Side-chain edits in a minibinder against a DUF2853 domain-containing protein

The target was a DUF2853 domain-containing protein.

Target sequence: MGKRDDLIAKYAEDLSTKCGVTPDMALLTKVTIGCGPAIYDADASTVAGSSVSELETVKEKFLIKKLGLADGPELMAAIETAIETYGKSERHKYRAVVYYLLVKHFGKEAVYG

Starting binder sequence: MPDDSFTRLEKINALDSVYEETQAYLSDKEIDEIVDEVWEKAEGIKSFLLKFQIYRRVFARKAAQ

A model of the two together, with the target as the first chain:
Amino acid sequence: MGKRDDLIAKYAEDLSTKCGVTPDMALLTKVTIGCGPAIYDADASTVAGSSVSELETVKEKFLIKKLGLADGPELMAAIETAIETYGKSERHKYRAVVYYLLVKHFGKEAVYG
Amino acid sequence: MPDDSFTRLEKINALDSVYEETQAYLSDKEIDEIVDEVWEKAEGIKSFLLKFQIYRRVFARKAAQ
Repeated sequence: MGKRDDLIAKYAEDLSTKCGVTPDMALLTKVTIGCGPAIYDADASTVAGSSVSELETVKEKFLIKKLGLADGPELMAAIETAIETYGKSERHKYRAVVYYLLVKHFGKEAVYG
Repeated sequence: MPDDSFTRLEKINALDSVYEETQAYLSDKEIDEIVDEVWEKAEGIKSFLLKFQIYRRVFARKAAQ
């Protein structure tokens, strides 16, 4: 039982209780591992939904680079939908949860094997 | 004091840069194993980054062989 397992449990709870999604635990674990050390830092483990620069970083570094998606208006639209799914008033939107929602939205589970 | 002065964006960028630089050499699972070991021993983001760079150079040498 490590720090990552505790975080994954929190992410699964957020997916279930705040996003209305039954989490695929294997996929969530792989997405969480793919976030790297950011998950252990209070600031880097979250995405500020009101920050255009943070959302553009998600588009560039995750959707385009990691998931291999072509740039287009649907990328930012999906990010905004993921933020809204989590809840506009939620102050701590975990990066791994946002990424999980995006993987499911674009059907890119195969990136994680 | 440097760790305490890191802004939110500086933390995001530093940790993302470390991960991005390492992906050229290591799988997500290998990176995760290194991060788990290094993060437990680090006393802040600056200490983590320094120690992680040492581990990354060891793995980069192995990948080049």

All structures and outcomes described here were computed, and none was confirmed by experiment.

Trial 1 made the edit I12L in the binder's first helix, where isoleucine had rested against target A44. For binding to the target, the edit was predicted to be beneficial. Leucine kept that contact and also reached target R95, although binder R8 lost a hydrogen bond to the backbone of target D43. Branching farther from the backbone probably suited this spot. The variant became the parent sequence, the best design so far and the base for further edits.

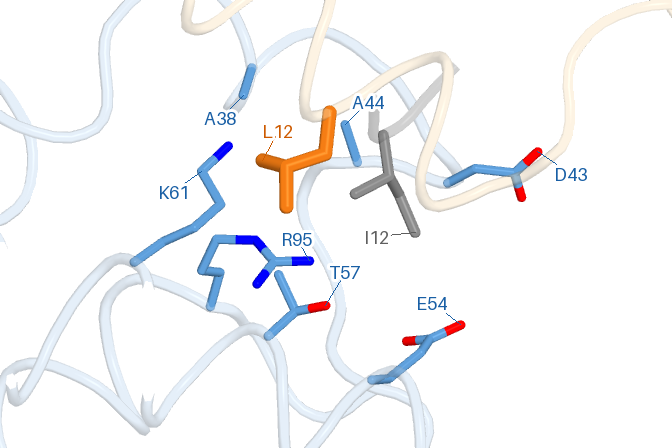
I12L near target A44 and R95, with the old side chain gray, the new one orange and target residues blue. Throughout, dashed lines are the polar contacts of just the one model drawn; the text counts only contacts that most of the models share.

Trial 2 combined L12D with D36S in the second helix. Binder L12 had touched target A44 and R95, while D36 only grazed target M1. Predicted affinity worsened sharply, and the edits were dropped. The binder could no longer be placed reliably on the target. Burying a short, charged aspartate may have been costly, though its effect was not isolated.

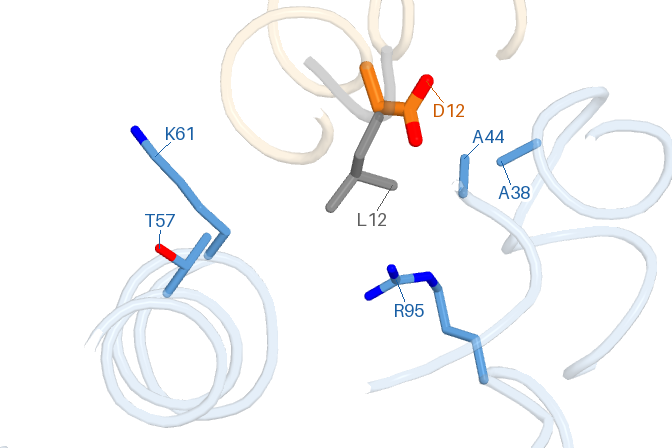
L12D beside target A38, A44 and R95.

Trial 3 joined L12D to D32F and W39T. Besides the leucine against target A44 and R95, this replaced an aspartate salt-bridged to target R4 and a tryptophan lying against target Y40 and D41. When these edits entered the parent sequence, modelled binding declined steeply, so none was kept. No dependable binding arrangement emerged, and any of these losses could have contributed.

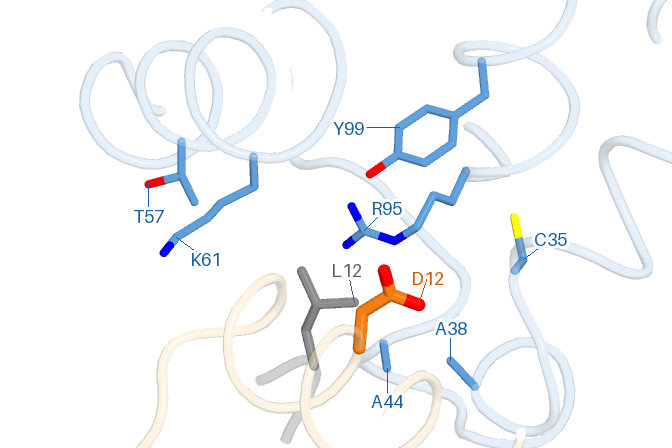
L12D among target A44, R95 and Y99.

Trial 4 introduced L9Y and L15V in the first helix. Binder L9 had met target S53, E54 and T57, and L15 had met target P37 and A38. The pair was predicted to destabilize the complex severely and was discarded. The binder's position became uncertain, so crowding by tyrosine and a gap left by valine remained only guesses.

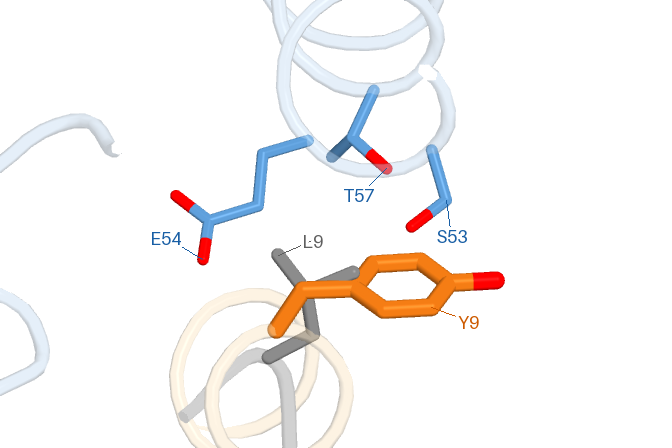
L9Y near target S53, E54 and T57.

Trial 5 tested L12Y alone, again replacing the leucine against target A44 and R95. This amounted to a roughly neutral edit for predicted binding, and leucine stayed. Tyrosine retained both partners, added target A38 and T57, and hydrogen-bonded to target Y99. The site apparently had room for a ring, but extra contacts brought no clear advantage.

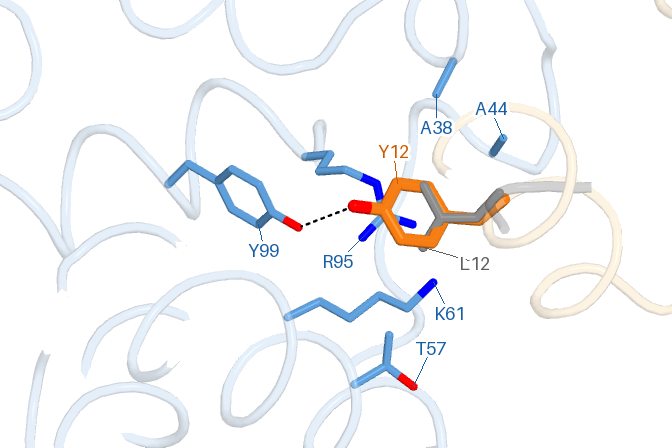
L12Y with target A38, A44, T57, R95 and Y99.

Trial 6 paired L15V with Y19S. Binder L15 had touched target P37 and A38, while Y19, a turn along the helix, lay across target G34 through P37 and hydrogen-bonded to the backbone of target I33. For predicted binding, the pair was very harmful and was rejected. No trustworthy placement remained. Glycines leave backbone exposed for a ring to cover, and the smaller side chains probably could not span this patch.

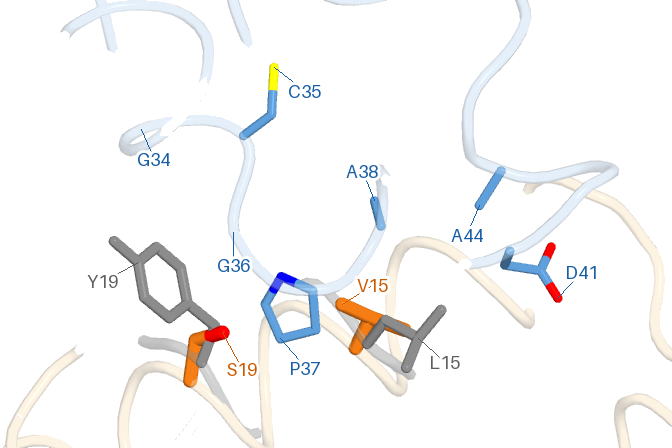
Y19S and L15V along target G34 through A38.

Trial 7 made V35Y and W39N in the second helix, where valine had contacted target Y40 and tryptophan target Y40 and D41. Computed affinity improved, and both edits joined the parent sequence. Binder Y35 covered target G36, P37 and Y40, and N39 touched target K3 and Y40. This coverage may have outweighed the contacts lost between binder D28 and target I33 and between binder F48 and target P37.

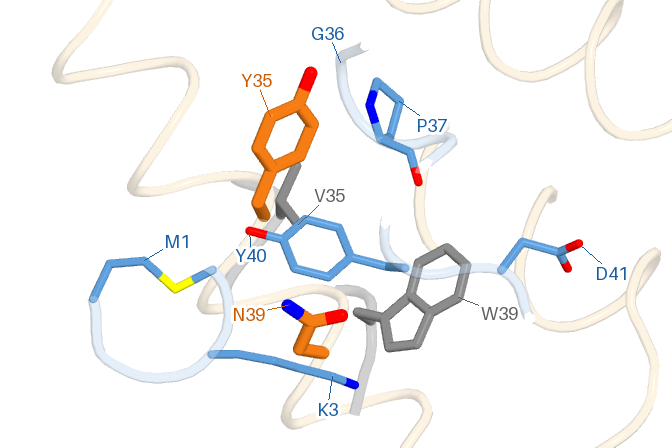
W39N and V35Y near target K3, G36, P37 and Y40.

Trial 8 combined L9V, N13V and N39R. Binder L9 had touched target S53, E54 and T57, N13 had hydrogen-bonded to target K61, and N39 had met target K3 and Y40. With these edits, predicted binding fell markedly, and the parent sequence stood. Binder V9 reached only target E54, V13 merely brushed target K61, and R39 kept the same neighbours. The valines seemed the likelier cause, being short and unable to form side-chain hydrogen bonds.

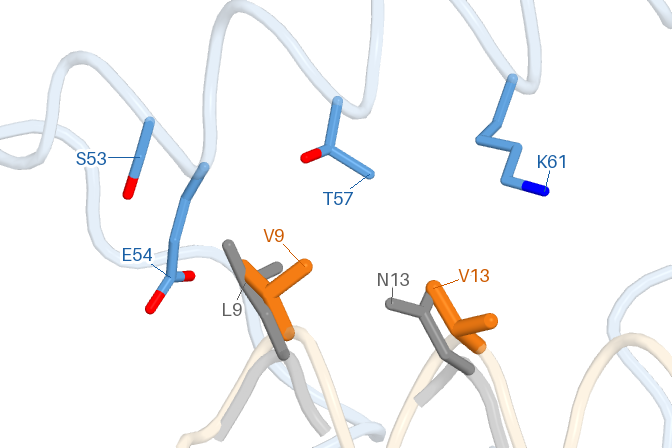
L9V and N13V opposite target S53, E54, T57 and K61.

Trial 9 introduced L12E, E20D and N39E. Binder L12 had contacted target A44 and R95, E20 had paired with target K65, and N39 had touched target K3 and Y40. The modelled complex was greatly destabilized, and the set was dropped. Binder E12 formed a salt bridge with target R95 and E39 bonded to the backbone of target K3, but D20 lost its partner and binder Y35 left target P37. The new polar bonds perhaps failed to repay the cost of stripping water from charged groups.

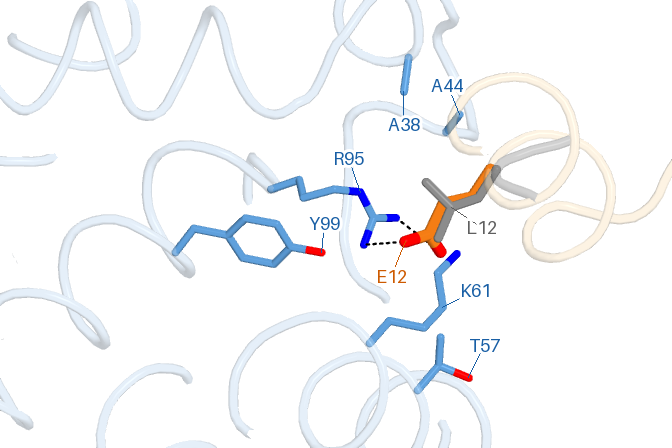
L12E beside target A44 and R95.

Trial 10 made I34V, N39L and, in the third helix, F52M. Of the old residues, only N39 had consistently touched the target, at K3 and Y40. The set was an upgrade to predicted binding and was carried forward. Leucine kept the same partners, and the other two positions still made no lasting contact, so the contacts did not explain the gain.

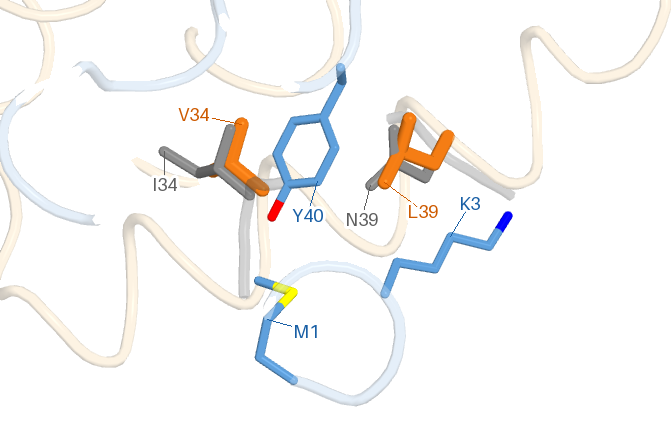
N39L and I34V with target M1, K3 and Y40.

Trial 11 combined V18I in the first helix with D28Q in the second, where neither old residue was steadily engaging the target. For binding, the pair was computed to be beneficial, and it entered the parent sequence. Binder Q28 now leaned on target I33, while I18 remained unengaged. Binder D16 also settled against target K61, and Y19 against target C35, suggesting a subtly closer fit.

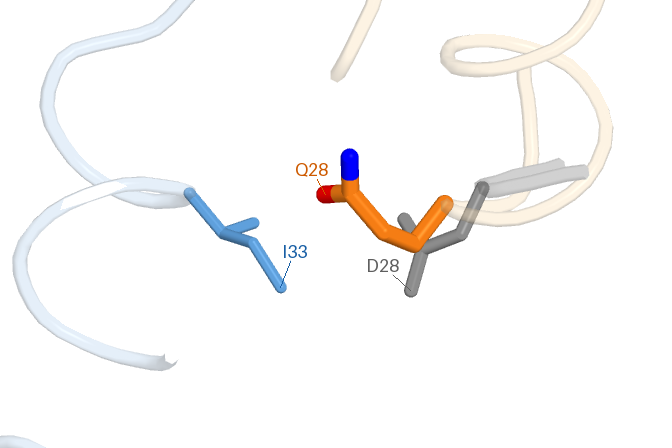
D28Q beside target I33.

Trial 12 introduced L9E, K11N and I18M. Binder L9 had touched target S53, E54 and T57, K11 had formed a salt bridge with target D43, and I18 had no regular partner. Expected affinity worsened, and the edits were set aside. Binder E9 hydrogen-bonded to target S53, T57 and the E54 backbone, N11 bonded to target D41, and M18 found no partner. These bonds probably did not replace the nonpolar contact and charge pairing given up.

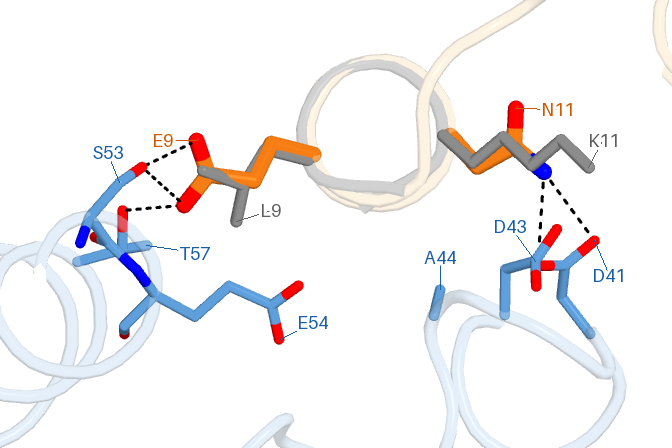
L9E and K11N near target D41, D43, S53, E54 and T57.

Trial 13 made Y35E and L39N, replacing a tyrosine against target P37 and Y40 and a leucine against target K3 and Y40. The pair stabilized the predicted complex and was retained. Both positions kept their neighbours, and binder E35 added a salt bridge to target R4. Glutamate plausibly served twice, packing with its carbon chain and pairing with its charged tip, though it was not tested alone.

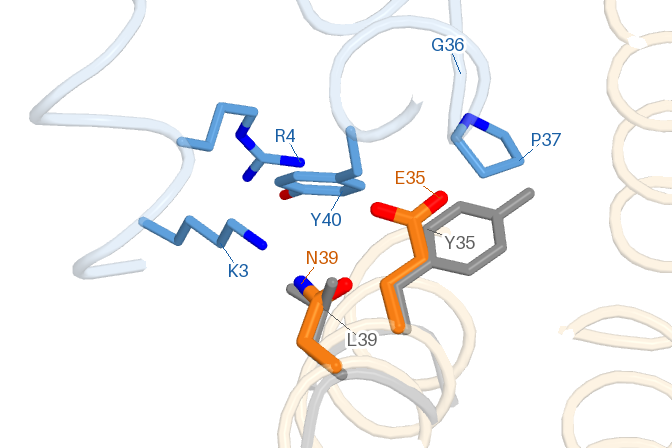
Y35E and L39N with target K3, R4, P37 and Y40.

Trial 14 combined M1Q, E35F and N39L. Binder M1 had no stable target contact, E35 had engaged target R4, P37 and Y40, and N39 had touched target K3 and Y40. The set was a large downgrade to modelled binding and was dropped. Binder Q1 stayed unengaged, F35 touched only target P37, and L39 only target Y40, while binder Y55 lost target P37. Since L39 had been tolerated earlier, losing the glutamate seemed the likelier cause.

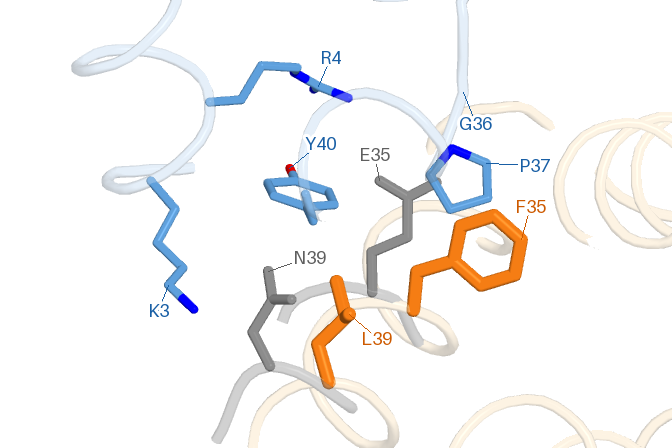
E35F and N39L near target K3, R4, P37 and Y40.

Trial 15 introduced Y19N, D32W and N39E. Binder Y19 had spanned target I33 through P37, D32 had paired with target R4, and N39 had met target K3 and Y40. For binding, the edits were predicted to be very harmful, and none was kept. Binder N19 reached only target P37 and the G34 backbone, and W32 lay against target R4 and I33. New salt bridges, from binder E39 to target K3 and binder D36 to target R4, apparently could not offset the missing tyrosine ring and original bridge.

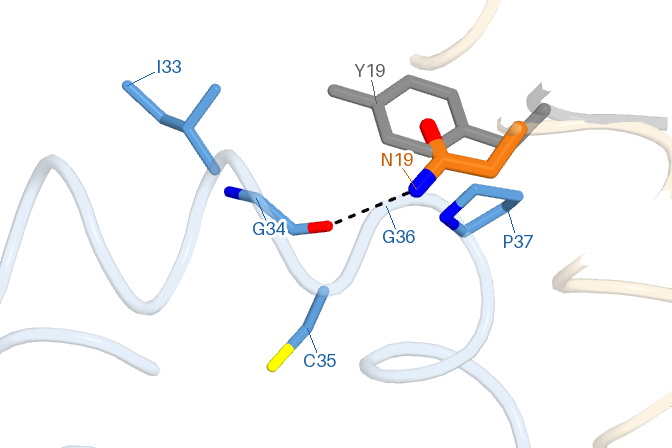
Y19N along target I33 through P37.

Trial 16 paired R8A in the first helix with Y55Q in the third. Binder R8 had formed salt bridges with target D43 and E54 and hydrogen bonds with target T46, while Y55 had touched target P37. Predicted affinity worsened greatly, leaving the parent sequence unchanged. Alanine retained only a contact with target D43, and glutamine had no steady partner. Losing the arginine network probably mattered most, although the edits were not separated.

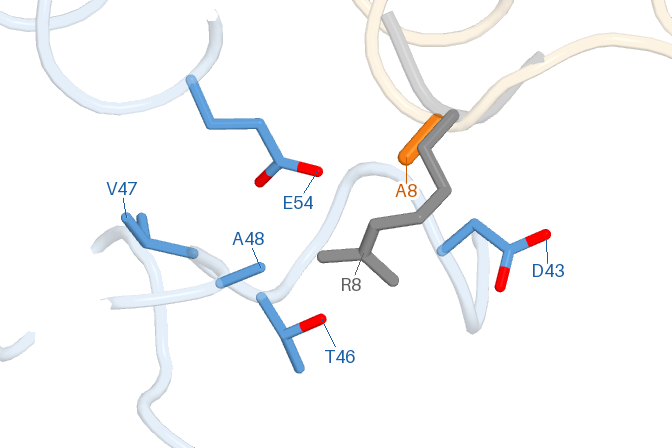
R8A beside target D43, T46 and E54.

The best design overall came from trial 13. It carried I12L, V18I, D28Q, I34V, V35E, W39N and F52M, and was predicted to bind far better than the start.

Final sequence: MPDDSFTRLEKLNALDSIYEETQAYLSQKEIDEVEDEVNEKAEGIKSFLLKMQIYRRVFARKAAQ

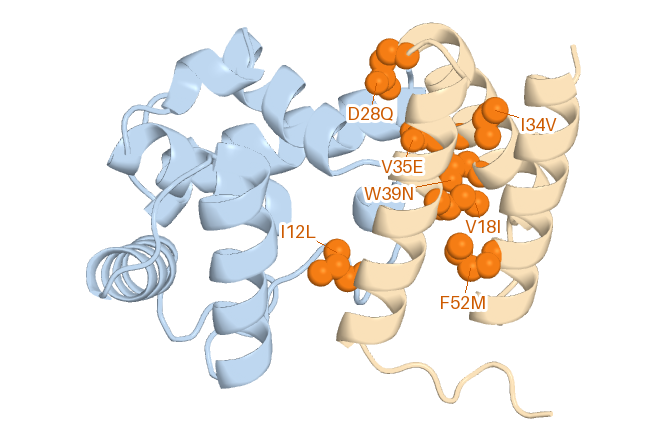
The final complex, with the target pale blue, the binder pale orange and side chains differing from the start as orange spheres.

The predictions favored a first helix with positive R8 and K11 facing the target's acidic patch around D43, leucines at 9, 12 and 15, polar N13 and D16 beside target K61, and aromatic Y19 across target G34 through P37. On the second helix they favored acidic D32 and E35 toward target R4, Q28 against target I33, and an uncharged residue at 39, with Y55 of the third helix meeting target P37. They disfavored designs with acids at binder positions 9 or 12, shorter side chains at 8, 9, 15 or 19, or aromatics replacing the acids at 32 and 35. Only position 12, where tyrosine was also tolerated, was edited alone, so the other preferences remained inferences from grouped edits and modelled contacts.